# Editing a nanobody against a type II secretion system protein

The target is a type II secretion system protein from Campylobacteraceae.

Target sequence: MSEEGILISLGYSANDATLKQLRGILSKCDFEDNELDRIITLNDKLKIYNAYVAMSNTHDFFKIKYDATGKMQKKAVLDLIFSWSEKFQLKIKKVENKETYYITGRM

Starting nanobody, numbered sequentially along the chain: QLQLVESGGGLVQAGGSLRLSCTASGSYVGAGWFRQGPGKEREFVAYIEVKGGSAYYADSVKGRFTISRDNAKNTLYLQMNSLKSEDTAVYYCAAKPSSGNMYVEWGKGTRVTVSS

A model of the two together, with the target as the first chain:
Amino acid sequence: MSEEGILISLGYSANDATLKQLRGILSKCDFEDNELDRIITLNDKLKIYNAYVAMSNTHDFFKIKYDATGKMQKKAVLDLIFSWSEKFQLKIKKVENKETYYITGRM
Amino acid sequence: QLQLVESGGGLVQAGGSLRLSCTASGSYVGAGWFRQGPGKEREFVAYIEVKGGSAYYADSVKGRFTISRDNAKNTLYLQMNSLKSEDTAVYYCAAKPSSGNMYVEWGKGTRVTVSS
């Protein structure tokens, strides 16, 4: 999938700034096309929980933000995230004091 | 919630052409086409920004497909020429409702079958 397609699927504009940010993540995390497809698919599944995948502004990672997820849905969204991580063997790391996980690479 | 309705899919011979349409129930800042072939992941086809009209294409369709938009009708088009068997897929319209959204809204899809 093209870099523009990845950005657009995650709800970003495809411009010089977002392309640079994406390329930083791809360089650090060494994702393959199938793993990028899994990240995009996760984002679509998260929508019903008011959660989403975004590019971190401070690190070269994708992040899963669930701080807007309703209280009664927090367990369901965490079950989705952990189940997804295990199934596709993608590393996640809790961001301290935030309802946020980084996606840090392949297992 | 933004509603998207695709039309124009069907059966076509290899080398033929089709035009897909997508009508939206409301405003968006960009819109495009994705497709999902049998047993495959959904893939990007084409995208157009409302402001400026900048268009983007997957390498596999460049020179054969053209995305366009009729602003007055709030309708997105995909002109597909020189169709190949590899273009057989369900085609989905996708639109970004506002610049603040971290996702796109999806249509239900329209099926395109390219026969040899």
């Amino acid at each position: 999938m093209s870099e523009e397609g990845i950005l657009i699927s995650l709800g970003y504009s495809a411009n010089d700034a977002t392309l640079k940010q994406l390329r930083g993540i791809l360089s650090k995390c060494d994702f393959e096309d199938n793993e990028l497809d899994r990240i995009i698919t996760l984002n679509d599944k998260l929508k019903i929980y008011n959660a989403y995948v975004a590019m971190s502004n401070t690190h070269d990672f994708f992040k899963i933000k669930y701080d807007a997820t309703g209280k009664m849905q927090k367990k369901a969204v965490l079950d989705l995230i952990f189940s997804w991580s295990e199934k596709f063997q993608l590393k996640i790391k809790k961001v301290e004091n935030k309802e946020t996980y980084y996606i840090t690479g392949r297992m | 919630q933004l509603q998207l309705v695709e039309s124009g899919g069907g059966l076509v011979q290899a080398g033929g052409s089709l035009r897909l349409s997508c009508t939206a129930s409301g405003s968006y800042v960009g819109a495009g086409w994705f497709r999902q072939g049998p047993g495959k992941e959904r893939e990007f086809v084409a995208y157009i920004e409302v402001k400026g009209g900048s268009a983007y294409y997957a390498d596999s369709v460049k020179g054969r497909f053209t995305i366009s938009r009729d602003n007055a009708k709030n309708t997105l088009y995909l002109q597909m020429n020189s169709l190949k068997s590899e273009d057989t897929a369900v085609y989905y319209c996708a639109a970004k409702p506002s610049s603040g959204n971290m996702y796109v809204e999806w249509g239900k899809g329209t099926r395109v079958t390219v026969s040899s």

All structures here are computed, so every effect on binding is a prediction rather than a measurement.

## 1. Tyr103Lys

Q: Binder Tyr103, in the CDR3 loop, packs against Lys47 on a target helix. What happens when it becomes lysine?

A: The calculation strongly disfavors this variant and finds no reliable binding pose. The likely problem is that a ring resting on the target lysine gives way to a repelling positive charge. The starting design remains the current lead.

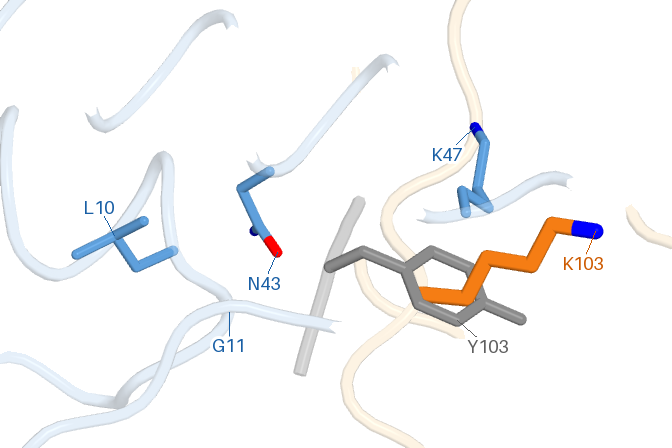
Tyr103Lys laid onto the earlier pose, with the old side chain gray, the new one orange, and target Leu10, Gly11, Asn43 and Lys47 blue. Dashes in these pictures mark polar contacts in a single prediction; some don't hold up in repeat predictions, and the text doesn't count them.

## 2. Tyr103Ser

Q: How does Tyr103Ser fare, putting a small, neutral side chain in place of the ring against target Lys47?

A: It ranks far lower, and its placement is uncertain. Serine adds no charge, so losing the ring's packing may be enough to explain both results.

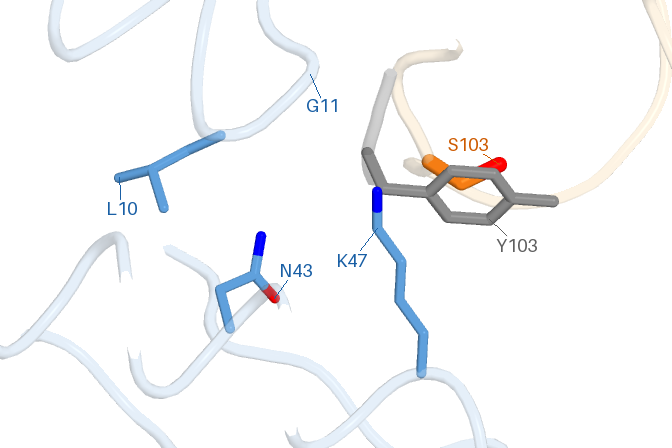
Tyr103Ser beside target Leu10, Gly11, Asn43 and Lys47.

## 3. Lys96Asn

Q: Binder Lys96 lies against Gly11 in a target loop and hydrogen-bonds to its backbone. What does asparagine do here?

A: The variant is a much poorer predicted binder, with no dependable pose. Asparagine can donate a hydrogen bond too, but is probably too short to reach the loop.

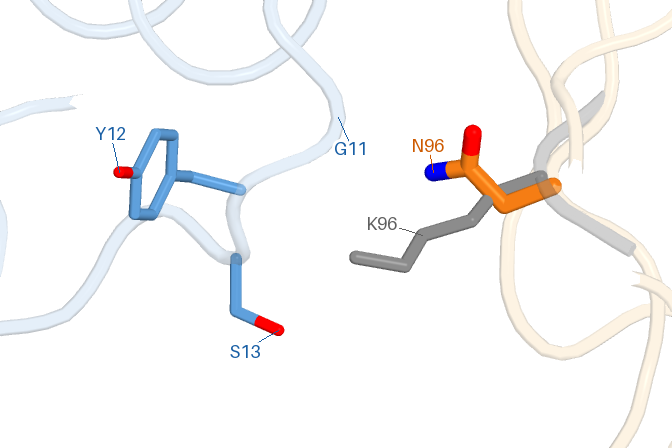
Lys96Asn laid onto the earlier pose near target Gly11, Tyr12 and Ser13.

## 4. Lys96Ser

Q: What if Lys96Ser replaces the same contact with target Gly11 by a hydroxyl side chain?

A: This also ranks far lower and yields no trustworthy complex. The two short polar replacements suggest that lysine's length, its charge or both matter here.

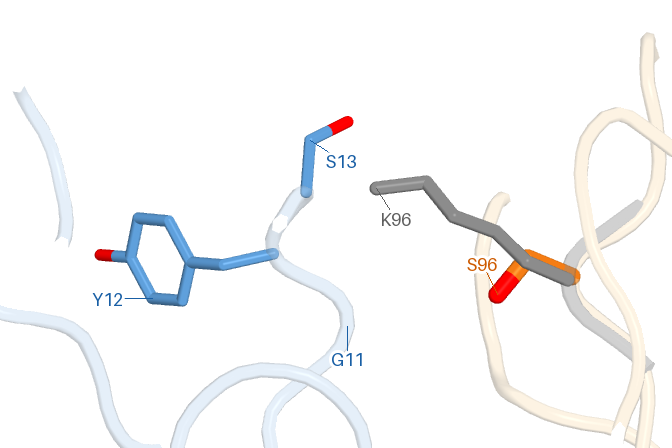
Lys96Ser laid onto the earlier pose near target Gly11, Tyr12 and Ser13.

## 5. Tyr47Trp

Q: Binder Tyr47 rests on Ile8 in the target's first helix. What does the larger ring system of tryptophan change?

A: The ranking is essentially unchanged, so tyrosine stays. Tryptophan still covers Ile8, suggesting that either aromatic suits this hydrophobic spot. Binder Phe34 and Glu41 gain contacts with target Met1 and Asn34, respectively, while binder Tyr56 loses its hydrogen bond to target Ala14.

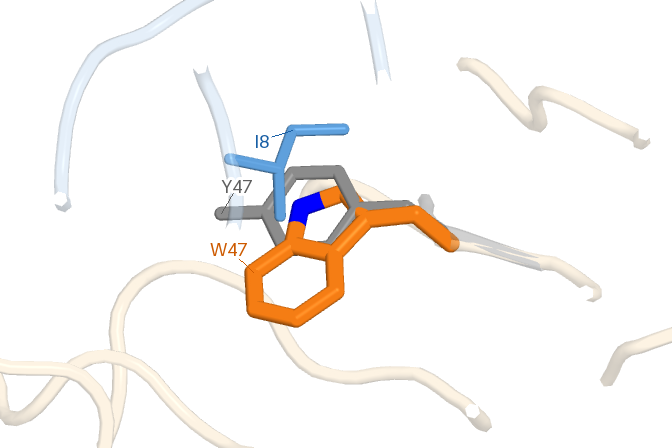
Tyr47Trp beside target Ile8.

## 6. Glu49Ile

Q: Binder Glu49 only grazes target loop residues Ser13 and Ala14. How does isoleucine compare?

A: It is heavily disfavored by the calculation, which cannot place the binder with confidence. Glutamate's faint contacts do not explain so large an effect, though a branched, nonpolar side chain may suit this loop edge poorly.

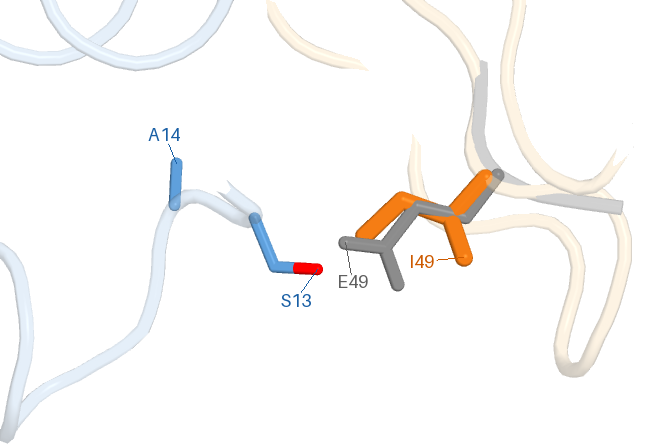
Glu49Ile laid onto the earlier pose near target Ser13 and Ala14.

## 7. Ala55Thr, Tyr56Leu and Met102Arg

Q: Binder Ala55 has no consistent target contact, and Tyr56 hydrogen-bonds to the backbone of target Ala14. Binder Met102 packs against target Tyr12 and Tyr52, while its backbone bonds to target Asn43. What follows from Ala55Thr, Tyr56Leu and Met102Arg together?

A: This much better predicted binder becomes the current lead. Thr55 has no regular partner, and Leu56 trades the hydrogen bond for packing against target Glu4. Arg102 keeps methionine's contacts, reaches target Ala54 and hydrogen-bonds to the backbone of target Gly11. Binder Phe34 and Arg42 also pick up target Met1, and binder Glu41 meets target Asn34.

Arginine's long stem and polar tip plausibly suit this site, but no single edit can take the credit.

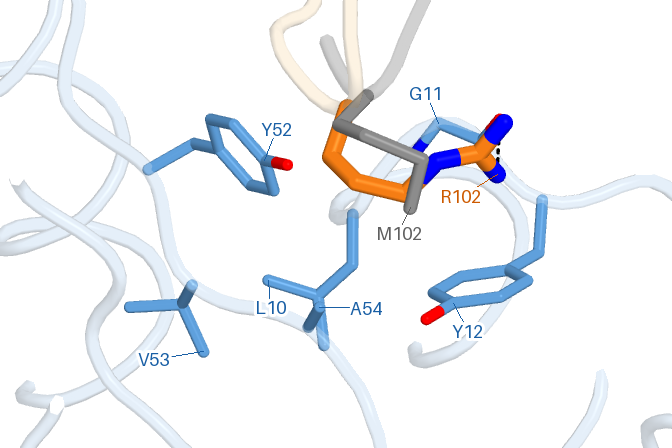
Met102Arg among target Gly11, Tyr12, Tyr52 and Ala54.

## 8. Asn101Ser, Arg102Ser and Val104Leu

Q: Binder Asn101 makes no lasting contact, Arg102 engages target Gly11, Tyr12, Asn43, Tyr52 and Ala54, and binder Val104 bonds through its backbone to target Lys47. Where do Asn101Ser, Arg102Ser and Val104Leu leave the design?

A: It ranks far below the current lead. Ser101 finds no steady partner, Ser102 retains only target Tyr52, and Leu104 sits against target Ile8 and Ser9. Binder Phe34 loses its contact with Ser9. Reduced packing at 102 is a plausible cause, although the edits cannot be separated here.

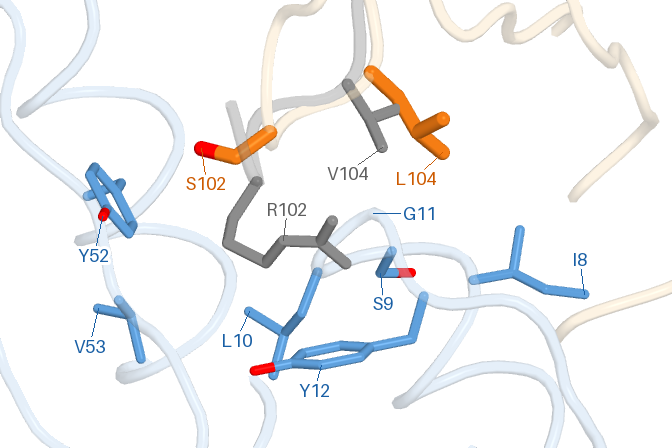
Arg102Ser and Val104Leu with target Ile8, Ser9, Gly11, Tyr12 and Tyr52.

## 9. Val29Thr, Gly52Asp and Tyr103Pro

Q: Binder Val29 and Gly52 have no regular partners on the target, whereas Tyr103 leans on target Lys47. What is the effect of Val29Thr, Gly52Asp and Tyr103Pro?

A: A far poorer predicted binder results. Pro103 touches target Tyr52 instead. Binder Glu49 gains a hydrogen bond to target Ser13, but binder Glu41 leaves target Asn34, and binder Arg42 loses its salt bridge to target Asp37 and hydrogen bond to target Thr41. Earlier results at 103 make proline the main suspect, without clearing the other edits.

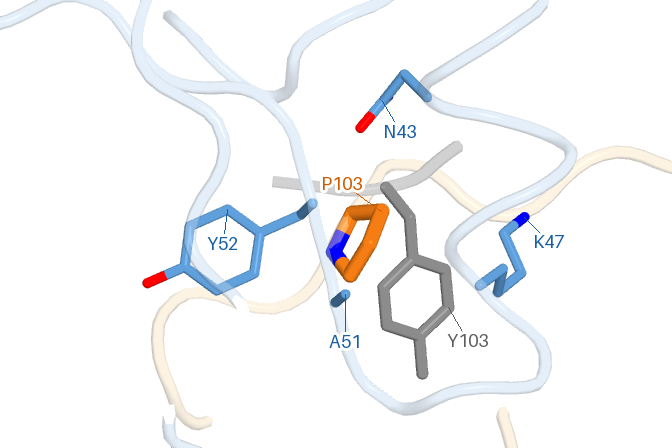
Tyr103Pro with target Asn43, Lys47, Ala51 and Tyr52.

## 10. Tyr47Trp, Asn101Lys and Val104Tyr

Q: Binder Tyr47 covers target Ile8, binder Asn101 lacks a steady contact, and the backbone of binder Val104 bonds to target Lys47. How do Tyr47Trp, Asn101Lys and Val104Tyr fare together?

A: The combination is strongly disfavored by the calculation, and no reliable pose emerges. Tyr47Trp alone is neutral in the starting design, so added bulk or charge at 101, or bulk at 104, seems the likelier cause.

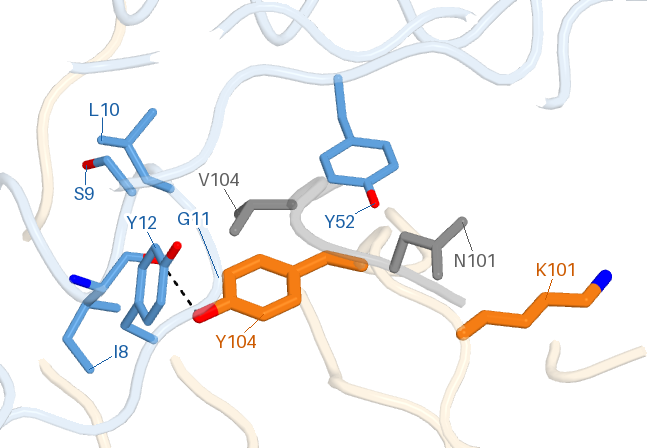
Val104Tyr and Asn101Lys with target Ile8, Ser9, Gly11, Tyr12 and Tyr52.

## 11. Asn101Ser

Q: Binder Asn101 holds no consistent contact with the target. What does Asn101Ser do alone?

A: The variant ranks higher and becomes the current lead. Ser101 just brushes target Gly11. Meanwhile binder Arg42 loses target Met1, binder Arg102 loses target Tyr12, and binder Val104 loses its backbone bond to target Lys47. These contacts do not explain the gain; perhaps a smaller residue lets the binder loop settle more comfortably.

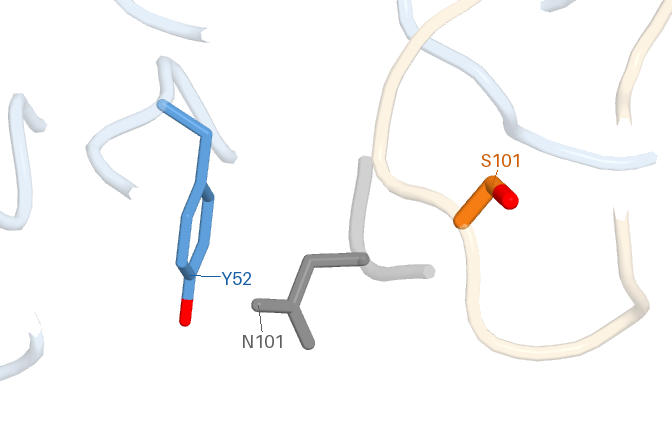
Asn101Ser with target Tyr52.

## 12. Arg102Ser

Q: Binder Arg102 now lies against Tyr52 on a target strand, with its backbone bonded to target Asn43. What happens with serine here as the only edit?

A: The calculation disfavors it. Serine still touches Tyr52, but the backbone bond disappears, as does the hydrogen bond from binder Trp106 to target Asp44. Binder Arg42 regains target Met1. Serine probably offers too little surface to fill the site.

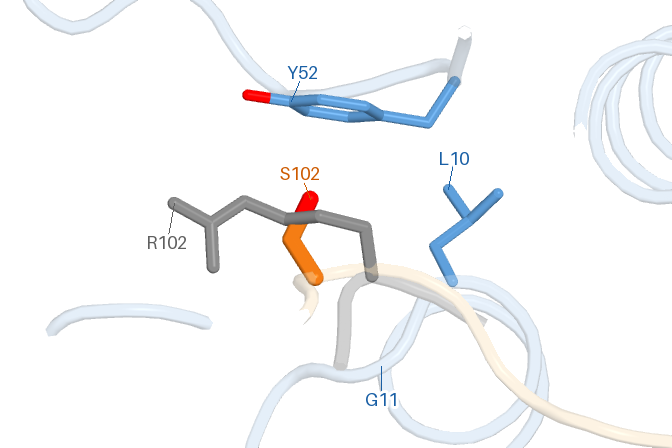
Arg102Ser beside target Leu10, Gly11 and Tyr52.

## 13. Arg102Lys

Q: How does Arg102Lys compare, given arginine's contacts with target Tyr52 and Asn43?

A: The two rank about level, and arginine stays. Lysine preserves both the packing and the backbone bond, suggesting that a long carbon stem matters more than arginine's particular tip.

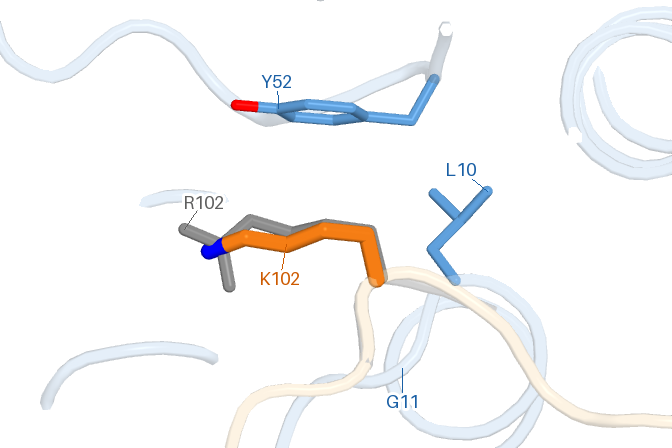
Arg102Lys beside target Leu10, Gly11 and Tyr52.

## 14. Arg102Phe

Q: Arg102Phe replaces the charged residue touching target Tyr52 and Asn43 with a neutral ring. What is the result?

A: It is favored by the calculation and becomes the current lead. Phe102 packs against target Tyr12, Tyr52 and Ala54 and keeps the backbone bond to Asn43. Binder Arg42 adds packing with target Met1 and Asp37, and binder Glu105 with target Lys47, while binder Trp106 loses its hydrogen bond to target Asp44.

Taken together, serine, lysine and phenylalanine suggest that this tyrosine-lined site rewards nonpolar surface and needs no positive charge.

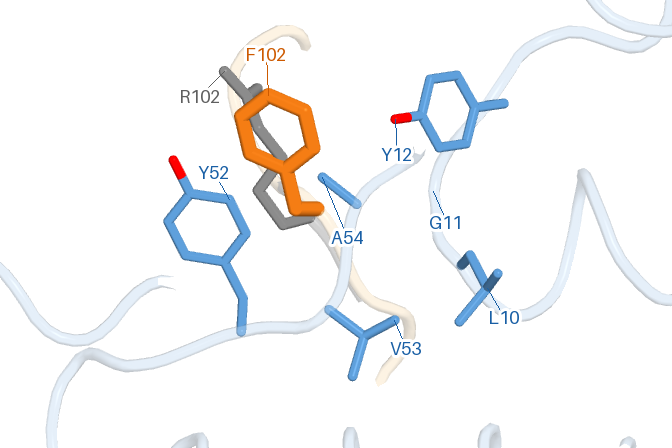
Arg102Phe among target Gly11, Tyr12, Tyr52 and Ala54.

## 15. Ser101Tyr

Q: Binder Ser101 makes only glancing contact with target Gly11. What does tyrosine do in its place?

A: The variant ranks much lower. Tyrosine likewise only skims Gly11, so the contacts offer no clear explanation. Its bulk may strain the binder loop, which would fit the preference for serine over asparagine.

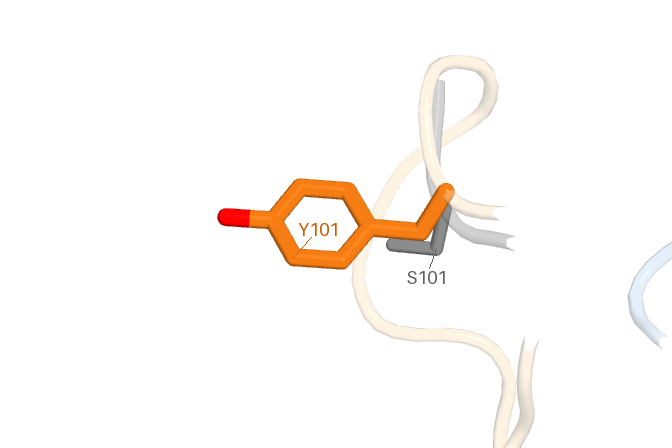
Ser101Tyr, with no target residue close enough to be drawn.

## 16. Tyr103Pro

Q: Binder Tyr103 still rests against target Lys47. How does Tyr103Pro fare by itself?

A: It gives a much poorer predicted binder. Pro103 contacts target Tyr52 in place of Lys47, and other contacts rearrange. Binder Glu41 shifts from target Asp33 and Asn34 to Asp37, binder Arg42 swaps packing on Asp37 for a salt bridge with target Asp44, and binder Glu49 bonds to target Ser13. As with lysine and serine, the missing aromatic ring is the likely cost, and proline may also distort the backbone.

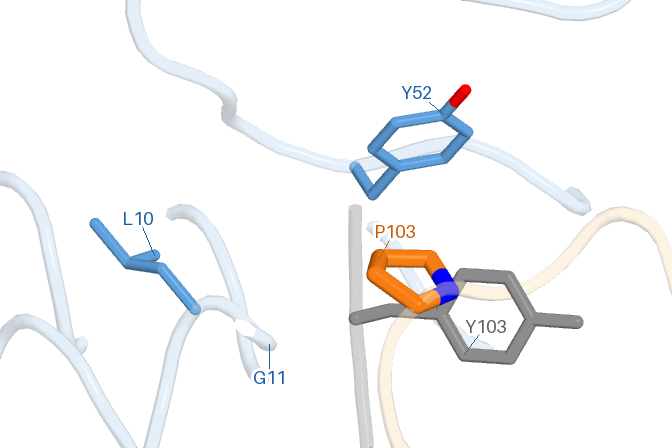
Tyr103Pro, with the old binder laid onto the new pose near target Leu10, Gly11 and Tyr52.

## What this target wants from a binder

The best design overall is variant 14, which ranks far higher than the start and has a confidently predicted interface. It carries Ala55Thr, Tyr56Leu, Asn101Ser and Met102Phe.

Final sequence: QLQLVESGGGLVQAGGSLRLSCTASGSYVGAGWFRQGPGKEREFVAYIEVKGGSTLYADSVKGRFTISRDNAKNTLYLQMNSLKSEDTAVYYCAAKPSSGSFYVEWGKGTRVTVSS

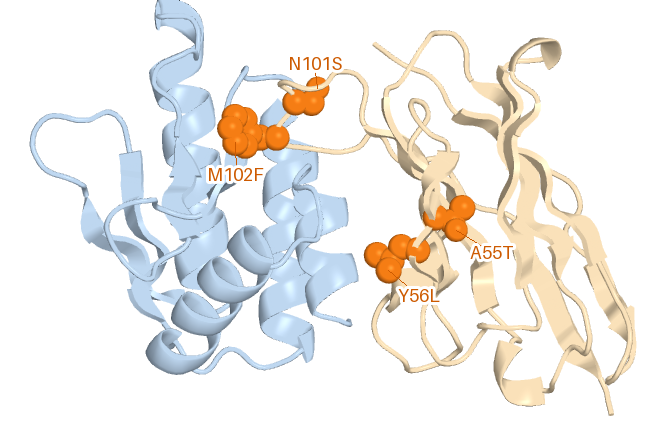
The whole final complex, with the target pale blue, the binder pale orange and side chains that differ from the start as orange spheres.

In CDR3, the predictions favor a long lysine at 96 reaching the backbone of target Gly11, a small serine at 101, phenylalanine at 102 against target Tyr12, Tyr52 and Ala54, and tyrosine at 103 against target Lys47. Binder Glu105 forms a salt bridge with that same target lysine.

The target's first helix meets a largely hydrophobic surface in the model. Binder Phe34, Phe44 and Tyr47 surround target Ile8, with tryptophan also tolerated at 47, while binder Val104 and Trp106 cover target Ser9 and binder Leu56 meets target Glu4. Binder Arg42 adds polar links to target Asp37 and Thr41. Apart from position 47, these roles rest on modeled contacts without support from single edits.

The predictions argue against shortening binder Lys96, shrinking 102 to serine, putting a bulky residue at 101, or replacing Tyr103 with lysine, serine or proline. They also favor glutamate over isoleucine at binder position 49, however lightly it touches the target.